# Nanobody binding to the pyrin domain of mouse interferon-activable protein 204

Target sequence: MVNEYKRIVLLRGLECINKHYFSLFKSLLARDLNLERDNQEQYTTIQIANMMEEKFPADSGLGKLIAFCEEVPALRKRAEILKKERSE

Starting nanobody, numbered sequentially along the chain: EVQLVESGGGLVQPGGSLTLSCAASGFTVSDYVMAWYRQAPGKKRELVAAINVGGKAHYMDSVKGRFTISRDNAKNSVYLQMNSLRAEDTAVYYCARMTLGPGGSGSWGQGTLVTVSS

The two are predicted to dock like this:
């Protein structure tokens, strides 16, 4: 119920971010997720979502996505949507 | 102790150029995503540009094509080349490690003031 919903919110949130910002987001999580430093661009949204789910407890992975969207002006509306969905 | 010292700000006319510098100590800049932020009076601090561990640069739409972030690992320093400056670029500019934790960067310098005015 709640965990499955938040899993879907995370994945869809990652899919809504354009390639350029997703690349930056992956770079910020690379150490936490042990991403291969040679080519981080190959990790897909599904792979990143699964890795975040494995690594970060509860819904804290979604919290990291929200924090990223708050940092990027073009993603501010996305951050508000995600915060509403997180509280549901 | 982590320290970040920004410099290079000043008064410049519209269309002008400035280079900002950020000298880091207490950590190795190439181990982190490093970023420049800016804060105009009465506004929130906003991300401007970032450079990842591998050296790939990322820019906010408002500065893309005009600003260039770079890193000199030997000097443990990060730079922001600002060209085609506009009045809306007037702000205090800060260098920081970009993070996604509750504490954010955790360390901010005093910043360096850039004023773009006739």
């Amino acid at each position: 119920m709640v965990n499955e919903y938040k899993r879907i919110v995370l994945l869809r949130g990652l899919e809504c971010i354009n390639k350029h910002y997703f690349s930056l987001f992956k770079s910020l999580l690379a150490r936490d997720l042990n991403l291969e430093r040679d080519n981080q661009e190959q990790y897909t949204t599904i792979q990143i979502a699964n890795m975040m789910e494995e690594k970060f407890p509860a819904d804290s992975g979604l919290g990291k996505l929200i924090a990223f969207c708050e940092e990027v002006p073009a993603l501010r509306k996305r951050a508000e949507i995600l915060k509403k969905e997180r509280s549901e | 102790e982590v320290q970040l010292v920004e410099s290079g700000g000043g008064l410049v006319q519209p269309g002008g150029s400035l280079t900002l510098s950020c000298a880091a100590s207490g950590f190795t800049v190439s181990d982190y995503v490093m970023a420049w932020y800016r804060q105009a009076p009465g506004k929130k601090r906003e991300l401007v540009a970032a450079i990842n561990v591998g050296g790939k640069a990322h820019y906010m739409d408002s500065v893309k094509g005009r600003f260039t972030i770079s890193r000199d690992n030997a000097k443990n320093s990060v730079y922001l080349q600002m060209n085609s400056l506009r009045a809306e670029d007037t702000a205090v500019y800060y260098c920081a490690r970009m993070t996604l934790g509750p504490g954010g960067s955790g360390s901010w310098g005093q910043g360096t003031l850039v004023t773009v005015s006739s």

All structures and outcomes here are computed predictions rather than measurements, and real binding may differ.

## CDR1 and its neighbours in CDR2 and CDR3

Trial 1 makes D31→F and Y32→K in the binder's CDR1. The backbone of D31 hydrogen-bonds to target R31, which Y32 only grazes. Against the starting design, the variant loses on predicted affinity. F31 holds no stable contact, and K32 puts a positive charge near target R31. Elsewhere, the binder gains contacts with target E71 but loses some with Y21, S23 and V72. Charge repulsion is a plausible cause, though the two substitutions are not separated.

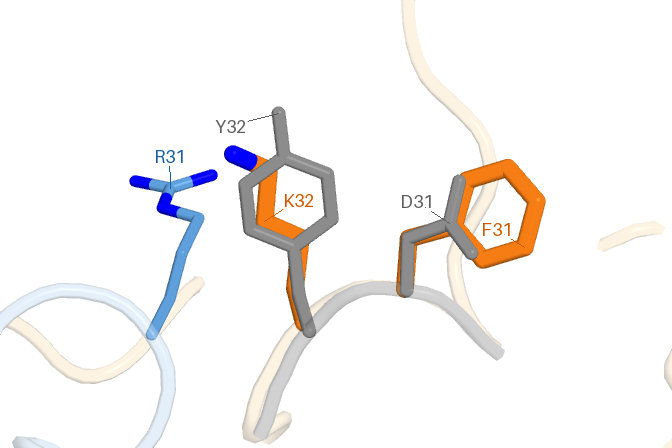
D31→F and Y32→K beside target R31, with old side chains gray, new ones orange and target residues blue. Each close-up shows one of several predicted models, with close polar atoms joined by dashes; the text counts only contacts that most of the models share.

Trial 2 combines V33→Y with N52→T. Binder V33 rests against target S27 and L28, while N52, in CDR2, touches S27 and hydrogen-bonds to it. With this pair, the modelled complex seems far more loosely bound. The binder can no longer be placed reliably, so its new contacts are unknown. Tyrosine may be too large for the space valine fills, and replacing the asparagine could also contribute.

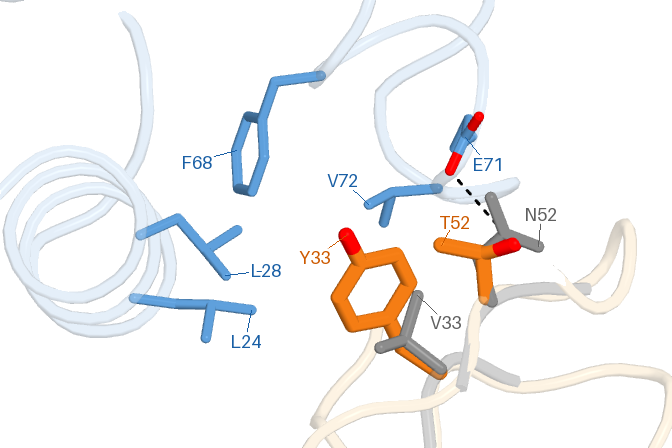
V33→Y and N52→T with target L24, L28, F68, E71 and V72, the old binder overlaid on the new pose.

Trial 3 makes T99→Y in CDR3, where the threonine has no lasting contact with the target. In silico, affinity declines relative to the current lead, still the starting design. Y99 finds no stable partner either. Binder Y32 and Y37 gain contacts, while N52, K56 and M98 each lose one along target S23, L24 and S27. The larger ring may act indirectly by shifting how the loops sit.

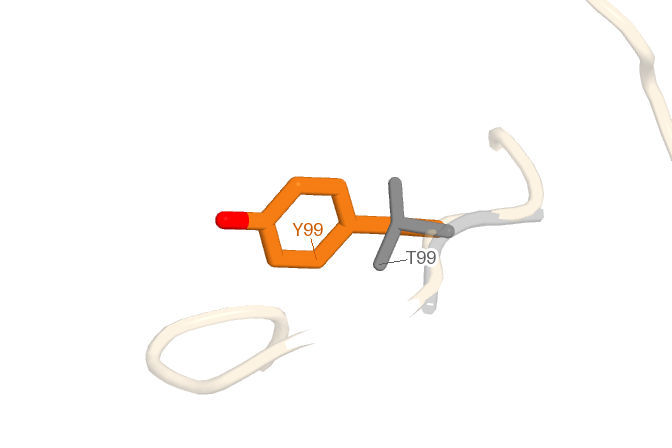
T99→Y, with no target residue near enough to draw.

Trial 4 makes V33→W alone, replacing the valine that lies against target S27 and L28. Against the current lead, the variant loses heavily on predicted affinity. Its pose is too uncertain to read contacts from. Both variants with a large aromatic residue here fare this way, suggesting that the target helix leaves room only for a compact side chain.

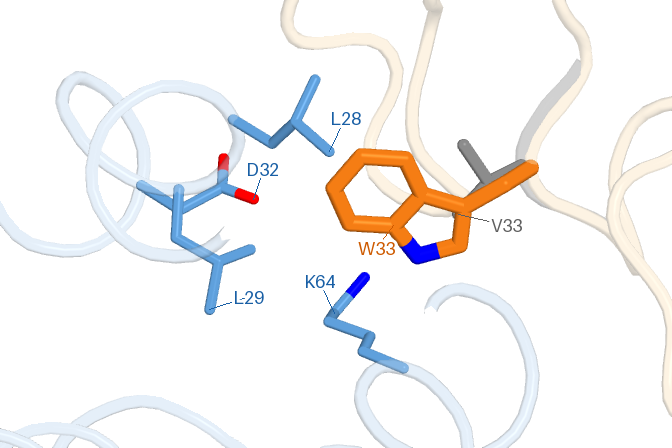
V33→W with target L28, L29, D32 and K64, the old binder overlaid on the new pose.

## CDR3 and the lysine of CDR2

Trial 5 pairs K56→N with L100→I. Binder K56 forms a salt bridge with target E41 and a hydrogen bond with S23, while L100 nestles among target F25, L28, L29 and F68. With these substitutions, the predicted complex seems more loosely bound. N56 offers E41 only a neutral hydrogen bond. I100 keeps L28 and L29 and reaches target A67, but leaves both phenylalanines. Losing the charge pair, or fitting a β-branched side chain into this hydrophobic patch, could each explain the decline.

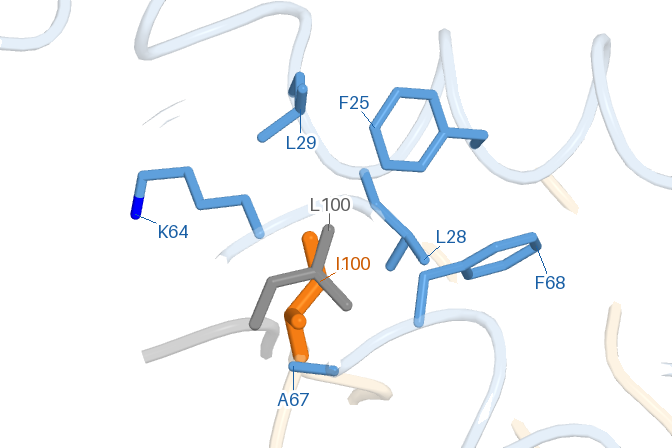
L100→I among target F25, L28, L29, K64, A67 and F68.

Trial 6 makes G101→T at a CDR3 position with no stable target contact. In silico, affinity improves slightly, and the variant becomes the current lead. T101 does not engage the target either, so contacts do not explain the gain. Threonine may make the loop less flexible next to binder L100.

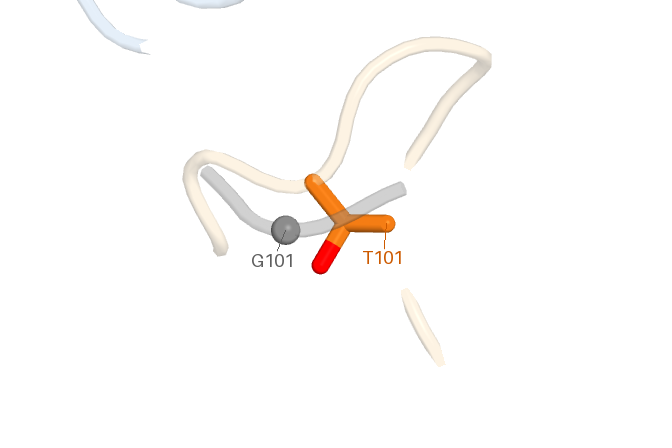
G101→T, with no target residue in drawing range.

Trial 7 makes M98→L, where the binder's methionine lies against target L24, L28 and F68. Against the current lead, the variant loses on computed affinity. L98 keeps both leucines but trades F68 for target E71. Its shorter, branched side chain may sit awkwardly where flexible methionine can adapt.

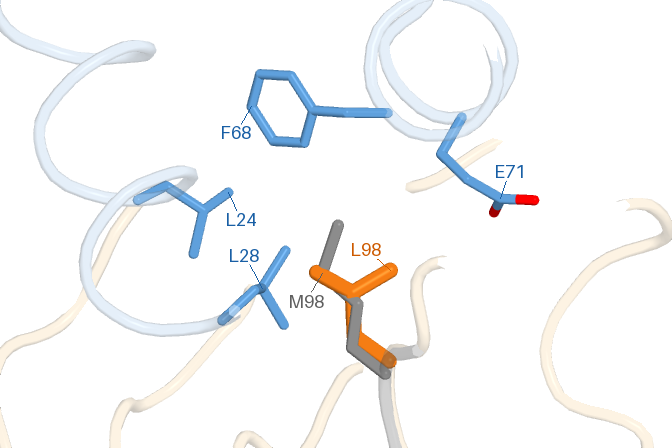
M98→L with target L24, L28, F68 and E71.

## The contacts at target R31 and H20

Trial 8 makes D31→W, at the binder residue whose backbone hydrogen-bonds to target R31. With tryptophan, the modelled complex seems more loosely bound. The backbone bond survives, so the contacts offer no clear explanation. Together with trial 1, this suggests that aromatic bulk is unhelpful here.

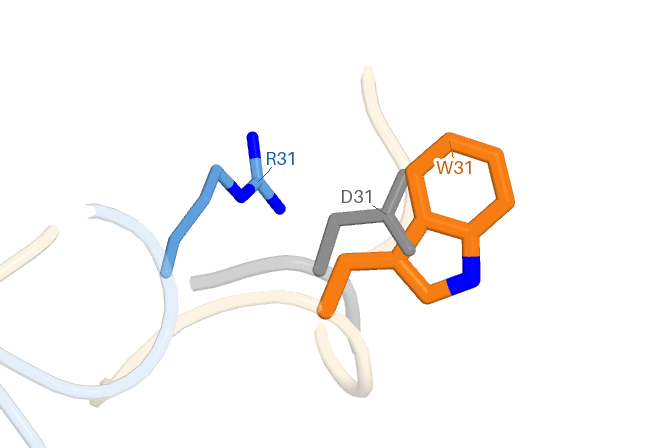
D31→W beside target R31.

Trial 9 combines D31→G with H58→F. Binder D31 makes its backbone bond to target R31, and H58, in CDR2, leans on target S23 and L24. In silico, affinity improves over the current lead, and both substitutions are carried forward. G31 preserves the backbone bond, which needs no side chain. F58 keeps S23 and L24 and adds target H20, while binder D61 gains a hydrogen bond to target Y21. The more hydrophobic ring plausibly covers this helical surface better, but the trial cannot assign the gain to either substitution.

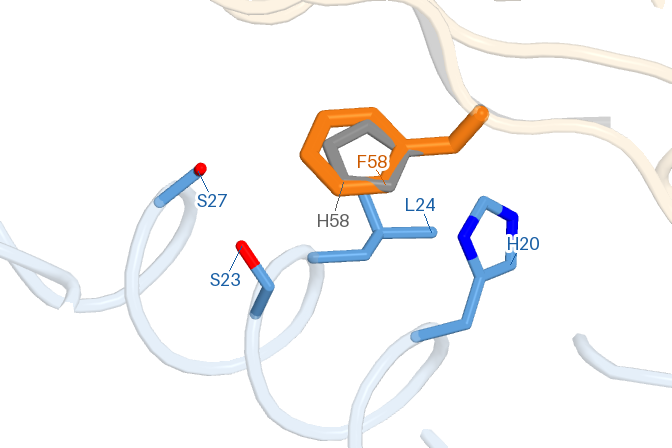
H58→F with target H20, S23, L24 and S27.

## CDR2 and the surrounding loops

Trial 10 makes V53→D and Y59→F. Binder V53 just brushes target R37, and the backbone of Y59 hydrogen-bonds to target H20. Against the current lead, the variant ties on predicted affinity and is not kept. D53 forms a salt bridge with R37, F59 retains the backbone bond, and binder P102 meets target A67. The new charge pair may do little more than repay the cost of shedding water.

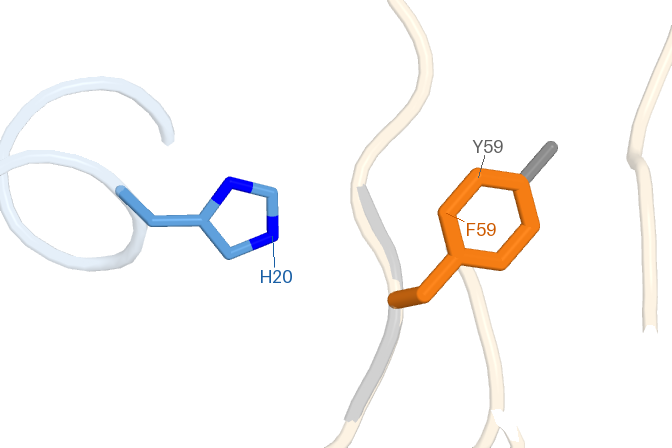
Y59→F beside target H20.

Trial 11 pairs Y59→L with M98→A. Binder Y59 bonds to target H20 through its backbone, and M98 contacts target L24, L28 and F68. With this pair, the modelled complex seems just as tightly bound, and the current lead stays. L59 keeps the backbone bond, A98 only skims L28, and binder P102 again meets target A67. The contacts do not explain why so much packing can go without a net cost. Unless L59 compensates, the decline in trial 7 more likely reflects leucine's shape than a need for methionine.

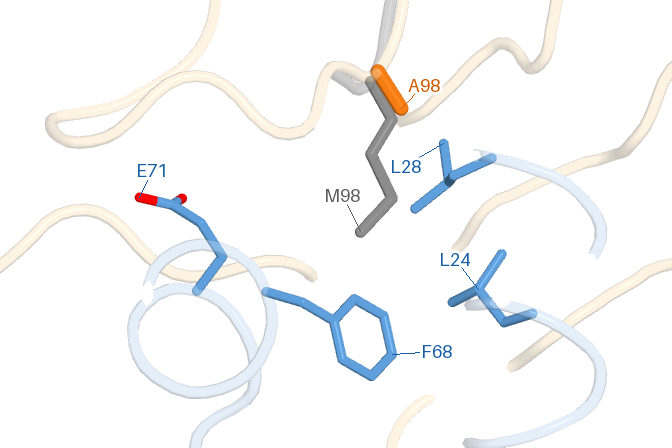
M98→A with target L24, L28, F68 and E71.

Trial 12 makes A57→G, where the binder's alanine has only a glancing contact with target H20. In silico, affinity is on par with the current lead, which is retained. G57 remains marginal to H20. Binder K56 loses its hydrogen bond to target S23, while the V53 backbone bonds to target R37 and P102 touches target A67. These small shifts may cancel.

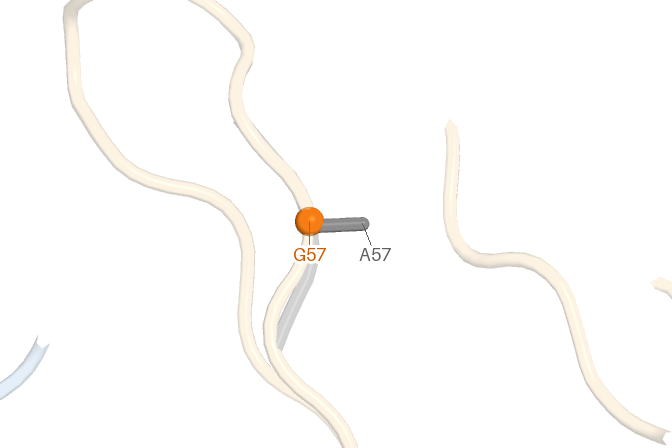
A57→G, with no target residue near enough to show.

Trial 13 combines A57→G with S105→P in CDR3. Binder A57 grazes target H20, and S105 has no persistent contact. Against the current lead, the variant wins narrowly on predicted affinity, and both substitutions are carried forward. G57 still grazes H20, P105 lightly touches target E71, and binder K56 again loses its bond to target S23. Since A57→G alone ties, proline appears to supply the gain, at least alongside G57, perhaps by stiffening CDR3.

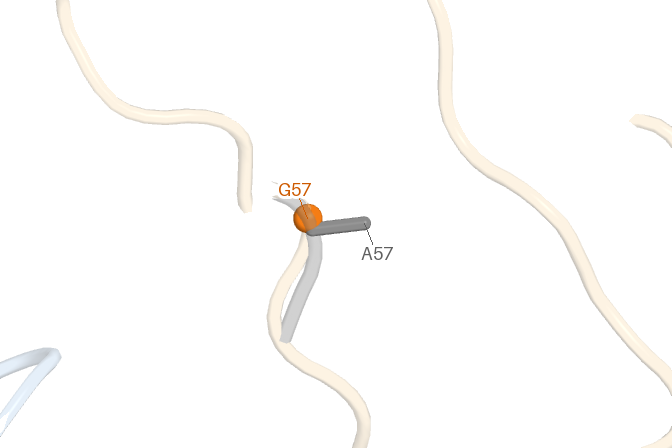
A57→G in the paired variant, with no target residue in drawing range.

Trial 14 makes G31→D and V53→P. The backbone of binder G31 bonds to target R31, and V53 sits at the edge of contact with target R37. With these substitutions, the predicted complex seems just as tightly bound, so neither is kept. D31 retains the backbone bond, the P53 backbone bonds to R37, and binder K56 regains target S23. However, binder K44 approaches target R76, and binder R71 approaches target R37. Repulsion between these positive charges may offset the added bonds.

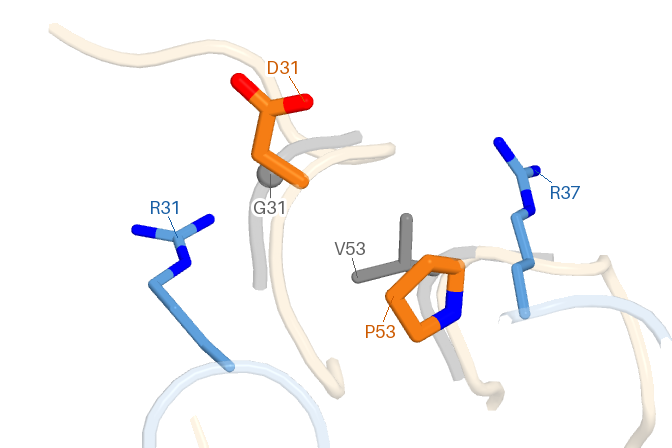
G31→D and V53→P with target R31 and R37.

## The whole interface

The best design comes from trial 13 and carries D31→G, A57→G, H58→F, G101→T and S105→P. Its predicted binding is far better than that of the starting design, and its interface is modelled with confidence.

Final nanobody: EVQLVESGGGLVQPGGSLTLSCAASGFTVSGYVMAWYRQAPGKKRELVAAINVGGKGFYMDSVKGRFTISRDNAKNSVYLQMNSLRAEDTAVYYCARMTLTPGGPGSWGQGTLVTVSS

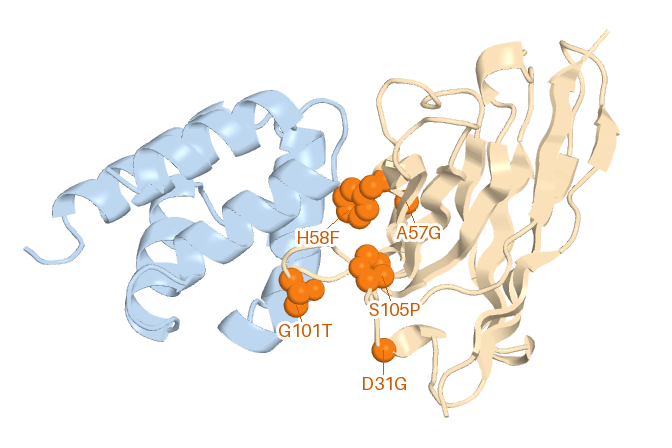
The final complex, with the target pale blue, the binder pale orange and side chains that differ from the start as orange spheres.

The predictions favor a binder that covers the target's helical face with well-fitted hydrophobic side chains. Compact V33 lies against target S27 and L28, A50 against L24, and aromatic F58 across H20, S23 and L24. Binder L100 fills the patch around target F25, L28, L29 and F68, and framework M60 covers target Y21, V72 and P73. Binder M98 adds packing, although alanine is tolerated there alongside Y59→L.

Around this core, the favored design keeps polar partners: positive K56 for target E41, the N52 amide for target S27, Y37 for target E71, and D61 for target Y21. Binder positions 31 and 59 bond through their backbones and accept more than one side chain. Threonine at 101 and proline at 105 bring small predicted gains, possibly by restraining CDR3.

The predictions disfavor large aromatics at binder position 33 most strongly, and also at 31 and 99, as well as leucine at 98. Variants that put a positive charge beside target R31, or replace K56 and L100 together, are also expected to bind more weakly.